The target is a STAS domain-containing protein from Leptospira, and the sequence used here may represent just one domain of it. The site is a mostly helical surface where leucines lie beside polar and charged residues.

Target sequence: MQELPYEIEQEKVNGTVIVQIKGRMESGPLDKITQTILDEMIAPDRKFLVLDFSELRYISSLGIRMILDVKMSLQKKSKEVALVGVSSSISQVFHLLGLSGAFQFYDSRQDALKYYEENSKK

The starting design is a minibinder of 92 residues: PDFEALLAKVDKYVPNAPEEIRKAYQEIKADIQAGNYTKELLYKIDDLLESLQKQVNDYEGKGENPKYVAEAKAMIKALQPISRDLYKILMQ

Co-folded model of the target and the binder:
């Protein structure tokens, strides 16, 4: 049976796009994740992205580099990315690569959505 | 970026490391000295960082080899800025 080691779910809350990734972001083809994010964020009025890792069990260094590449691409278009629900084991991989300061981290979707709602009025 | 100064910090501890660490590091060093700043080099550095961190976690979990654990942590600290700065170069 040919299955991806991850599942992608997406939704929109008050103009913020939420993409949840479940399972394992292994070294290998991660392009479906990249394409999903970029397609959802193409519209000019979609300025905020939340990546929900609360059901992510594993991420490779390649996966983290892919997320960083996506963040930088969106930043060129004045769009923001936040990560939520990052477990301690996954957080350790971000720290190992020196990328803990490269992202906005929140404990929950609600925290990230609150921040974006307050800043969307500016 | 001053990659050579950071490599000198790693060179201090590599002779005491297992063969797989020494071989991986020598490939990285050769690429940096040749100016081969590629995504493949970045991935080699990231893989070495993960291998070193796995050794640190394994030995600390067993309470073993504290001198090597300290040296592996020092190698990680020296390699991390190289990984960060190489990424910046590649994304220009």
């Amino acid at each position: 049976m040919q299955e991806l080691p991850y599942e992608i779910e997406q939704e929109k809350v008050n103009g913020t796009v939420i993409v949840q990734i479940k399972g394992r972001m292994e070294s290998g083809p991660l392009d479906k994740i990249t394409q999903t994010i970029l397609d959802e964020m193409i519209a000019p009025d979609r300025k905020f992205l939340v990546l929900d890792f609360s059901e992510l069990r594993y991420i490779s260094s390649l996966g983290i580099r892919m997320i960083l590449d996506v963040k930088m691409s969106l930043q060129k278009k004045s769009k923001e990315v936040a990560l939520v629900g990052v477990s301690s084991s996954i957080s350790q991989v971000f720290h190992l690569l020196g990328l803990s300061g490269a992202f906005q981290f929140y404990d929950s979707r609600q925290d990230a959505l609150k921040y974006y709602e307050e800043n969307s009025k500016k | 970026p001053d990659f050579e100064a950071l490599l000198a910090k790693v060179d201090k501890y590599v002779p005491n490391a297992p063969e797989e660490i020494r071989k991986a590091y020598q490939e990285i060093k050769a690429d940096i000295q040749a100016g081969n700043y590629t995504k493949e080099l970045l991935y080699k550095i990231d893989d070495l960082l993960e291998s070193l961190q796995k050794q640190v976690n394994d030995y600390e979990g067993k309470g073993e080899n504290p001198k090597y654990v300290a040296e592996a942590k020092a190698m990680i600290k020296a390699l991390q800025p190289i990984s960060r700065d190489l990424y910046k170069i590649l994304m220009q």

All structures and binding effects described here are model predictions, not experimental findings.

The binder meets the target with its third and fourth helices. Each round alters the reference, meaning the best design so far, and is judged against it.

## Round 1: Position 50

After the change of glutamate 50 to proline, the binder shows a predicted loss in affinity. In helix 3, Glu50 hydrogen-bonds to the side chain and backbone of target Ser61 and rests against target Leu96. Proline loses those bonds and only grazes target Val93 and Leu96. Binder Leu49 also loses its contact with target Leu96, perhaps because proline distorts the helix.

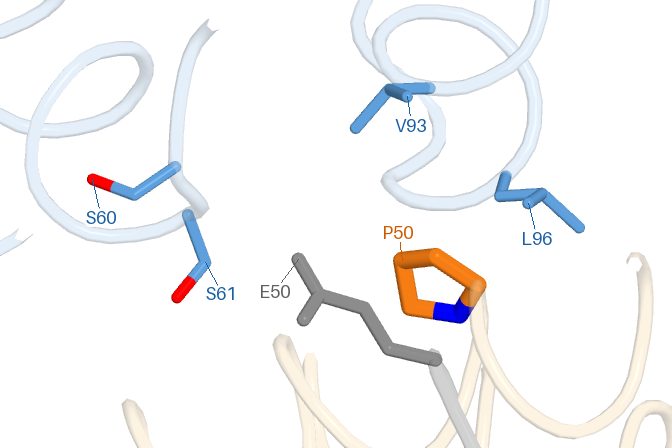
Glutamate 50 to proline, with the old side chain in gray, the new in orange, and target Ser60, Ser61, Val93 and Leu96 in blue. The close-ups each come from a single predicted structure, whose polar contacts are dashed; the text counts only contacts that most of the models share.

## Round 2: Positions 76 and 87

With isoleucine 76 to valine and tyrosine 87 to lysine, both in helix 4, the modelled interaction suffers greatly. Ile76 only brushes target Leu96, whereas Tyr87 lies against target Leu68 and Asp69 and hydrogen-bonds to the latter. The variant cannot be placed reliably on the target. The tyrosine looks the greater loss, but this pair cannot separate the two.

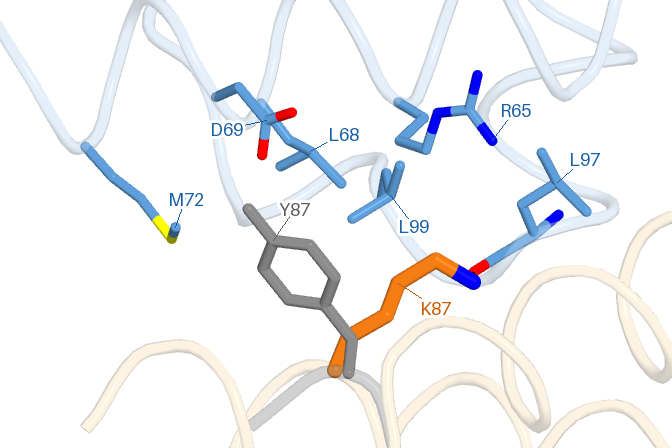
Tyrosine 87 to lysine, near target Leu68, Asp69 and Met72.

## Round 3: Position 57

If the binder takes on asparagine 57 to aspartate, its engagement is expected to be impaired. Asn57, in helix 3, has a glancing contact with target Gln92, and aspartate keeps no lasting contact. So small a difference does not readily explain the loss.

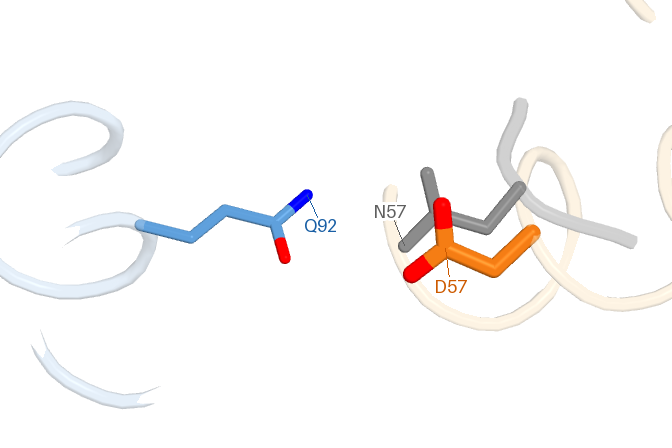
Asparagine 57 to aspartate, shown with target Gln92.

## Round 4: Position 87

After tyrosine 87 to lysine alone, the binder shows a large loss in predicted affinity, and no dependable binding mode emerges. This change is therefore enough to account for round 2. Lysine could in principle pair with target Asp69, but its flexible chain probably cannot replace a broad ring against target Leu68.

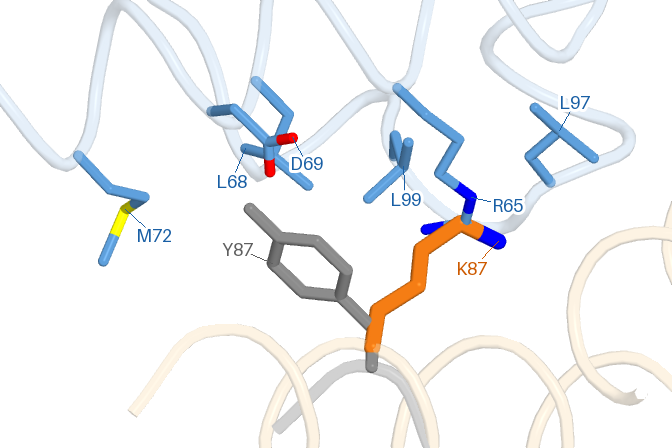
Tyrosine 87 to lysine, overlaid on the reference pose near target Leu68 and Asp69.

## Round 5: Positions 83 and 87

With serine 83 to aspartate and tyrosine 87 to asparagine, the computed interaction suffers severely. In the reference, Ser83 in helix 4 hydrogen-bonds to target Arg65. Aspartate might complement that arginine, while asparagine offers much less packing surface than tyrosine. The variant's placement is uncertain, and neither change can be blamed individually.

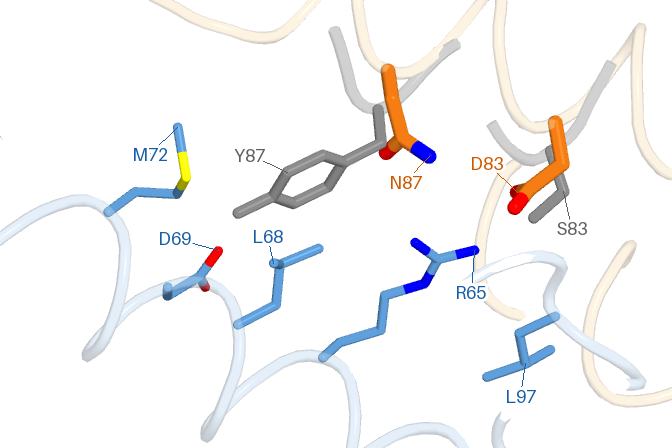
Serine 83 to aspartate and tyrosine 87 to asparagine, overlaid on the reference pose near target Arg65, Leu68 and Asp69.

## Round 6: Positions 42 and 61

If the binder takes on leucine 42 to valine and glycine 61 to alanine, its engagement is predicted to be enhanced. Valine leans on target Arg65 as leucine does, and binder position 61 has no persistent target contact in either form, so the contacts leave the gain unexplained. Alanine may steady helix 3, which holds both positions. The two changes are carried into the new reference.

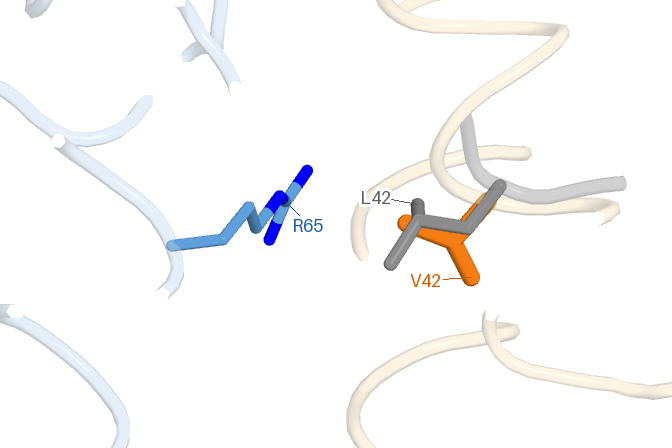
Leucine 42 to valine, beside target Arg65.

## Round 7: Positions 46, 50, 83 and 87

After aspartate 46 to leucine, glutamate 50 to asparagine, serine 83 to tyrosine and tyrosine 87 to phenylalanine, the binder shows a steep loss in computed affinity. In the reference, Asp46 forms a salt bridge and Ser83 a hydrogen bond with target Arg65, Glu50 touches target Leu96, and Tyr87 hydrogen-bonds to target Asp69. With all these altered and no trustworthy complex to inspect, the cause remains open.

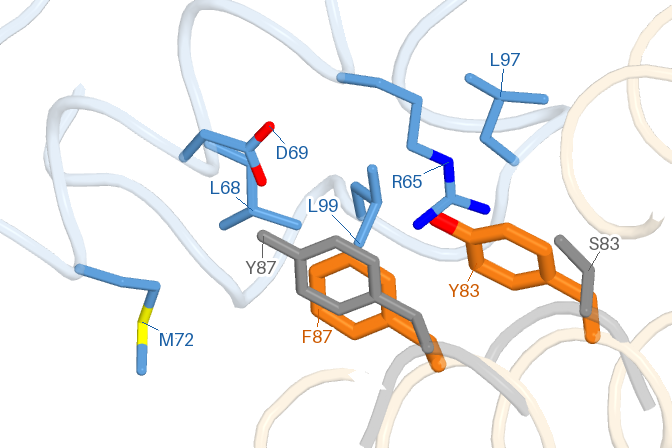
Serine 83 to tyrosine and tyrosine 87 to phenylalanine, overlaid on the reference pose near target Arg65, Leu68 and Asp69.

## Round 8: Positions 46, 49, 53 and 83

With aspartate 46 to glutamate, leucine 49 to methionine, glutamine 53 to tyrosine and serine 83 to tyrosine, the predicted interaction suffers heavily. Binder Leu49 and Gln53 normally sit against target Leu96, while Asp46 and Ser83 hold target Arg65. Every replacement is longer, so crowding may be why no clear binding mode appears.

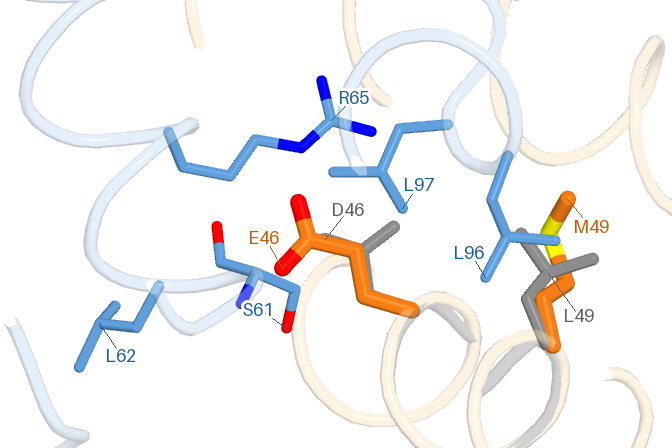
Aspartate 46 to glutamate and leucine 49 to methionine, overlaid on the reference pose near target Ser61, Arg65 and Leu96.

## Round 9: Position 83

If the binder takes on serine 83 to tyrosine alone, its engagement is expected to be greatly impaired. The variant has no reliable placement, probably because a large ring cannot fit where serine reaches target Arg65. This change could account for rounds 7 and 8, leaving the effects of their other changes unresolved.

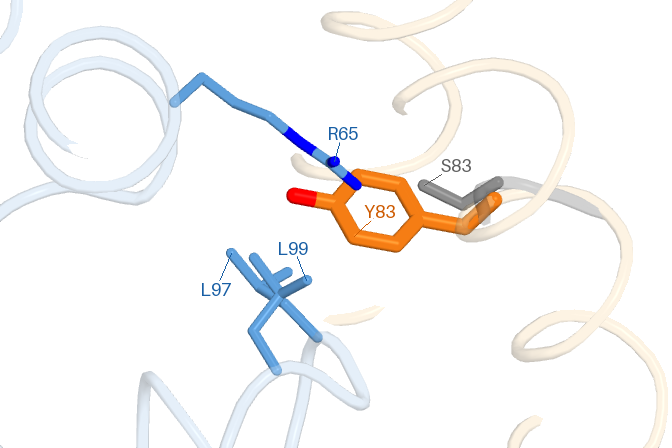
Serine 83 to tyrosine, overlaid on the reference pose near target Arg65, Leu97 and Leu99.

## Round 10: Positions 49 and 53

After leucine 49 to arginine and glutamine 53 to lysine, the binder shows a large predicted loss in affinity. Both original residues press against target Leu96, and the variant's contacts cannot be assigned. Placing positive charges around a nonpolar side chain plausibly costs them hydration with little in return.

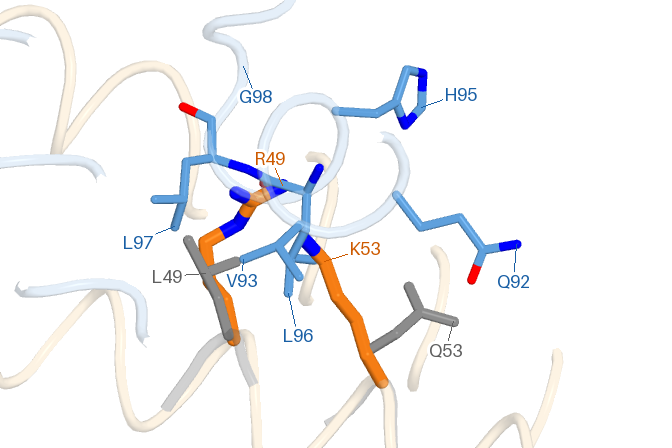
Leucine 49 to arginine and glutamine 53 to lysine, overlaid on the reference pose near target Leu96 and Leu97.

## Round 11: Position 87

The modelled interaction between the target and the tyrosine 87 to leucine variant suffers sharply, with no convincing bound arrangement. Leucine is nonpolar, but lacks the ring that meets target Leu68 and a hydroxyl to offer target Asp69. Hydrophobic character alone appears insufficient here.

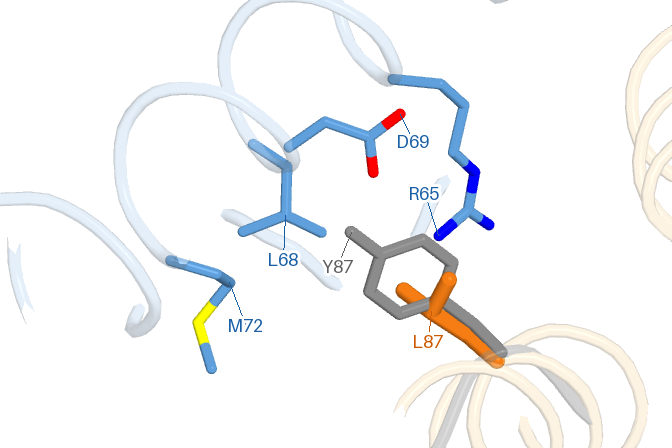
Tyrosine 87 to leucine, overlaid on the reference pose near target Leu68, Asp69 and Met72.

## Round 12: Position 76

If the binder takes on isoleucine 76 to tryptophan, its engagement is predicted to be severely impaired. Isoleucine scarcely reaches target Leu96, yet the replacement leaves the complex poorly defined. The bulky indole may collide with the target or disturb the binder's own helix packing.

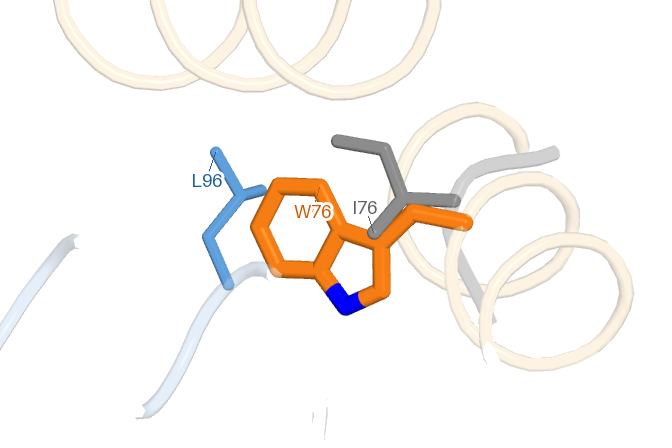
Isoleucine 76 to tryptophan, shown with target Leu96.

## Round 13: Position 80

After glutamine 80 to glutamate, the binder shows a large loss in modelled affinity and cannot be positioned with confidence. From helix 4, Gln80 contacts target Leu96 and hydrogen-bonds to the backbone of target His95 and Leu96. Glutamate has nearly the same shape but lacks the amide's donor group, so it probably presents a negative charge to backbone carbonyl oxygens.

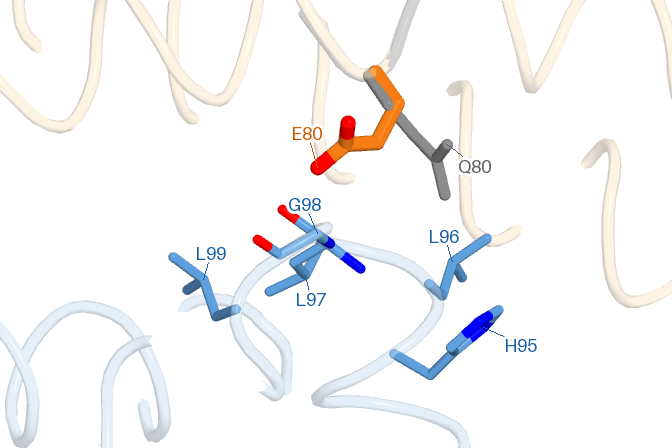
Glutamine 80 to glutamate, overlaid on the reference pose near target His95 and Leu96.

## Round 14: Position 49

The computed interaction between the target and the leucine 49 to tryptophan variant suffers greatly. Leucine fits against target Leu96, whereas tryptophan yields no well-defined complex. Since both are hydrophobic, excess size is the likely problem.

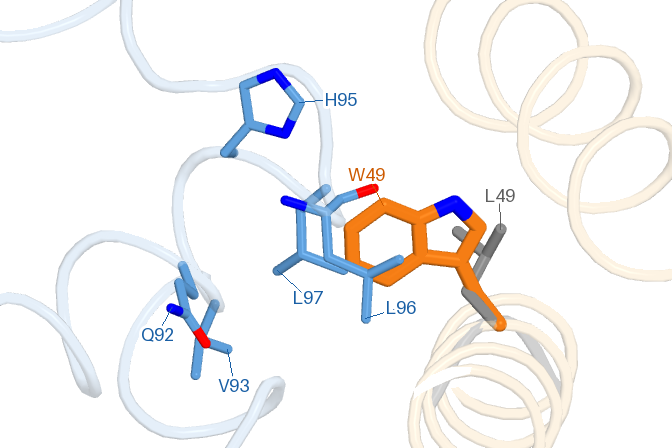
Leucine 49 to tryptophan, overlaid on the reference pose near target Val93, Leu96 and Leu97.

## Round 15: Position 46

If the binder takes on aspartate 46 to leucine alone, its engagement is predicted to be greatly enhanced. Asp46, in helix 3, touches target Ser61 and Leu97 and forms a salt bridge with target Arg65. Leucine gives up that bridge and nestles against target Leu97 and Leu99, suggesting that this patch prefers a nonpolar partner.

The binder also shifts. Its Lys39 now meets target Met72, Tyr43 hydrogen-bonds to target Asp69, and Asp47 hydrogen-bonds to target Ser61. Binder Val42, Tyr43 and Leu49 lose their packing with target Arg65, Leu62 and Leu96, respectively. This variant becomes the reference. The same change appears in round 7, which shows how a combination can conceal a useful member.

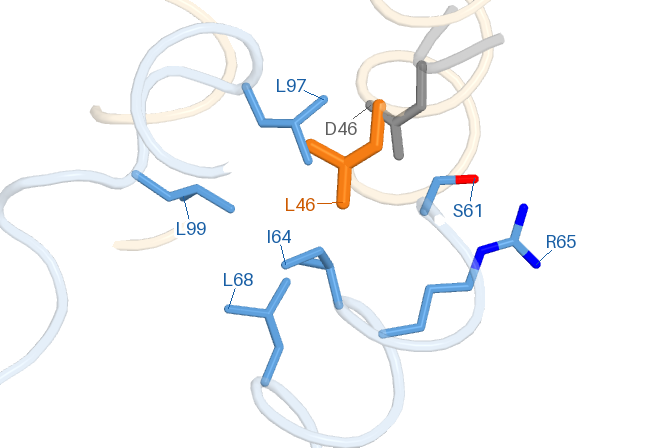
Aspartate 46 to leucine, among target Ser61, Arg65, Leu97 and Leu99.

## Round 16: Positions 42, 49, 57 and 58

After valine 42 to leucine, leucine 49 to isoleucine, asparagine 57 to aspartate and aspartate 58 to isoleucine, the binder shows a predicted gain in affinity. Ile49 reaches both target Leu96 and Leu97, where leucine meets only Leu97. The restored Leu42 skims target Leu68 and Met72, and binder positions 57 and 58 make no stable target contact before or after. Binder Tyr43 adds packing against target Leu68 and Asp69, as does Glu50 against target Ser61.

Isoleucine 49 is a plausible contributor, but no change is isolated, and Asp57 is unfavorable alone in round 3. All four pass into the new reference.

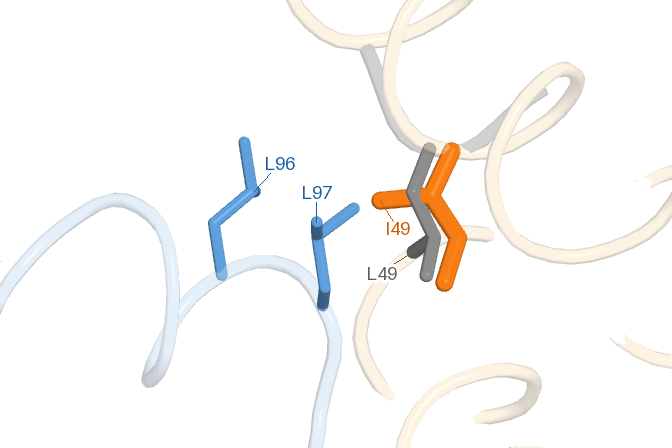
Leucine 49 to isoleucine, beside target Leu96 and Leu97.

## Round 17: Position 46

The predicted interaction between the target and the leucine 46 to isoleucine variant is essentially unaffected. Isoleucine keeps the contact with target Leu97 and trades target Leu99 for Ser61 and Ile64. The patch seems to accept either branched shape, and the reference retains leucine.

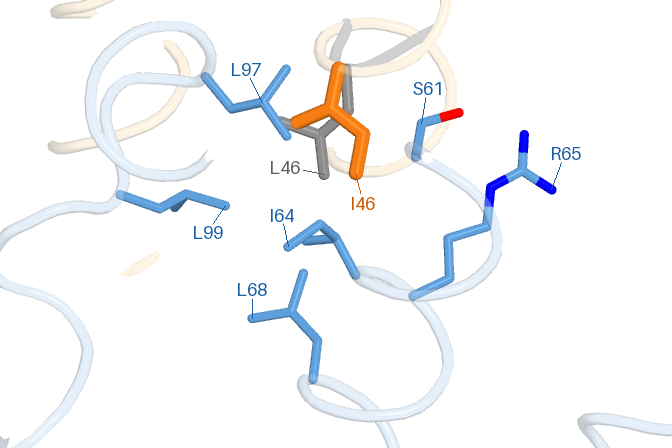
Leucine 46 to isoleucine, among target Ser61, Ile64, Leu97 and Leu99.

## What the target asks of a binder

The best design is that of round 16, with a confidently modelled interface and much better predicted binding than the start: PDFEALLAKVDKYVPNAPEEIRKAYQEIKADIQAGNYTKELLYKILDLIESLQKQVDIYEAKGENPKYVAEAKAMIKALQPISRDLYKILMQ

It carries Leu46, Ile49, Asp57, Ile58 and Ala61, while position 42 has returned to leucine.

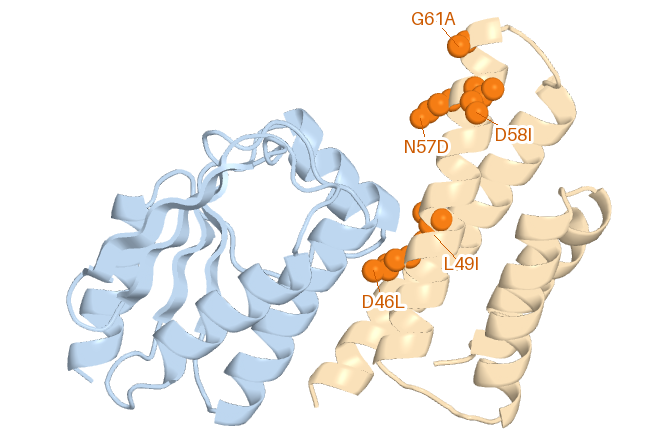
The final complex, with the target in pale blue, the binder in pale orange, and side chains that differ from the start as orange spheres.

On binder helix 3, the predictions favor medium-sized nonpolar side chains facing target Leu96, Leu97 and Leu99: leucine or isoleucine at 46 and at 49, with Gln53 alongside. Polar contacts border this patch in the final model. Binder Lys39 forms a salt bridge and Tyr43 a hydrogen bond with target Asp69, Asp47 pairs with target Arg65, and both Asp47 and Glu50 hydrogen-bond to target Ser61. Binder positions 39, 43 and 47 are never varied, so their preferences are untested.

On helix 4, the predictions favor glutamine at 80, bonding to the backbone of target His95 and Leu96, and a small serine at 83, now bonding to the backbone of target Leu97. They also favor tyrosine at 87, which ends up among target Leu68, Lys71, Met72, Leu99 and Ala102 and hydrogen-bonds to the Ala102 backbone. Binder Leu90 and Met91 extend the packing around target Met72.

The predictions disfavor proline at binder position 50, tryptophan at 49 or 76, glutamate at 80, tyrosine at 83, lysine or leucine at 87, and paired positive charges at 49 and 53. Overall, they favor a binder that covers the target's leucines without crowding them and preserves the surrounding hydrogen bonds.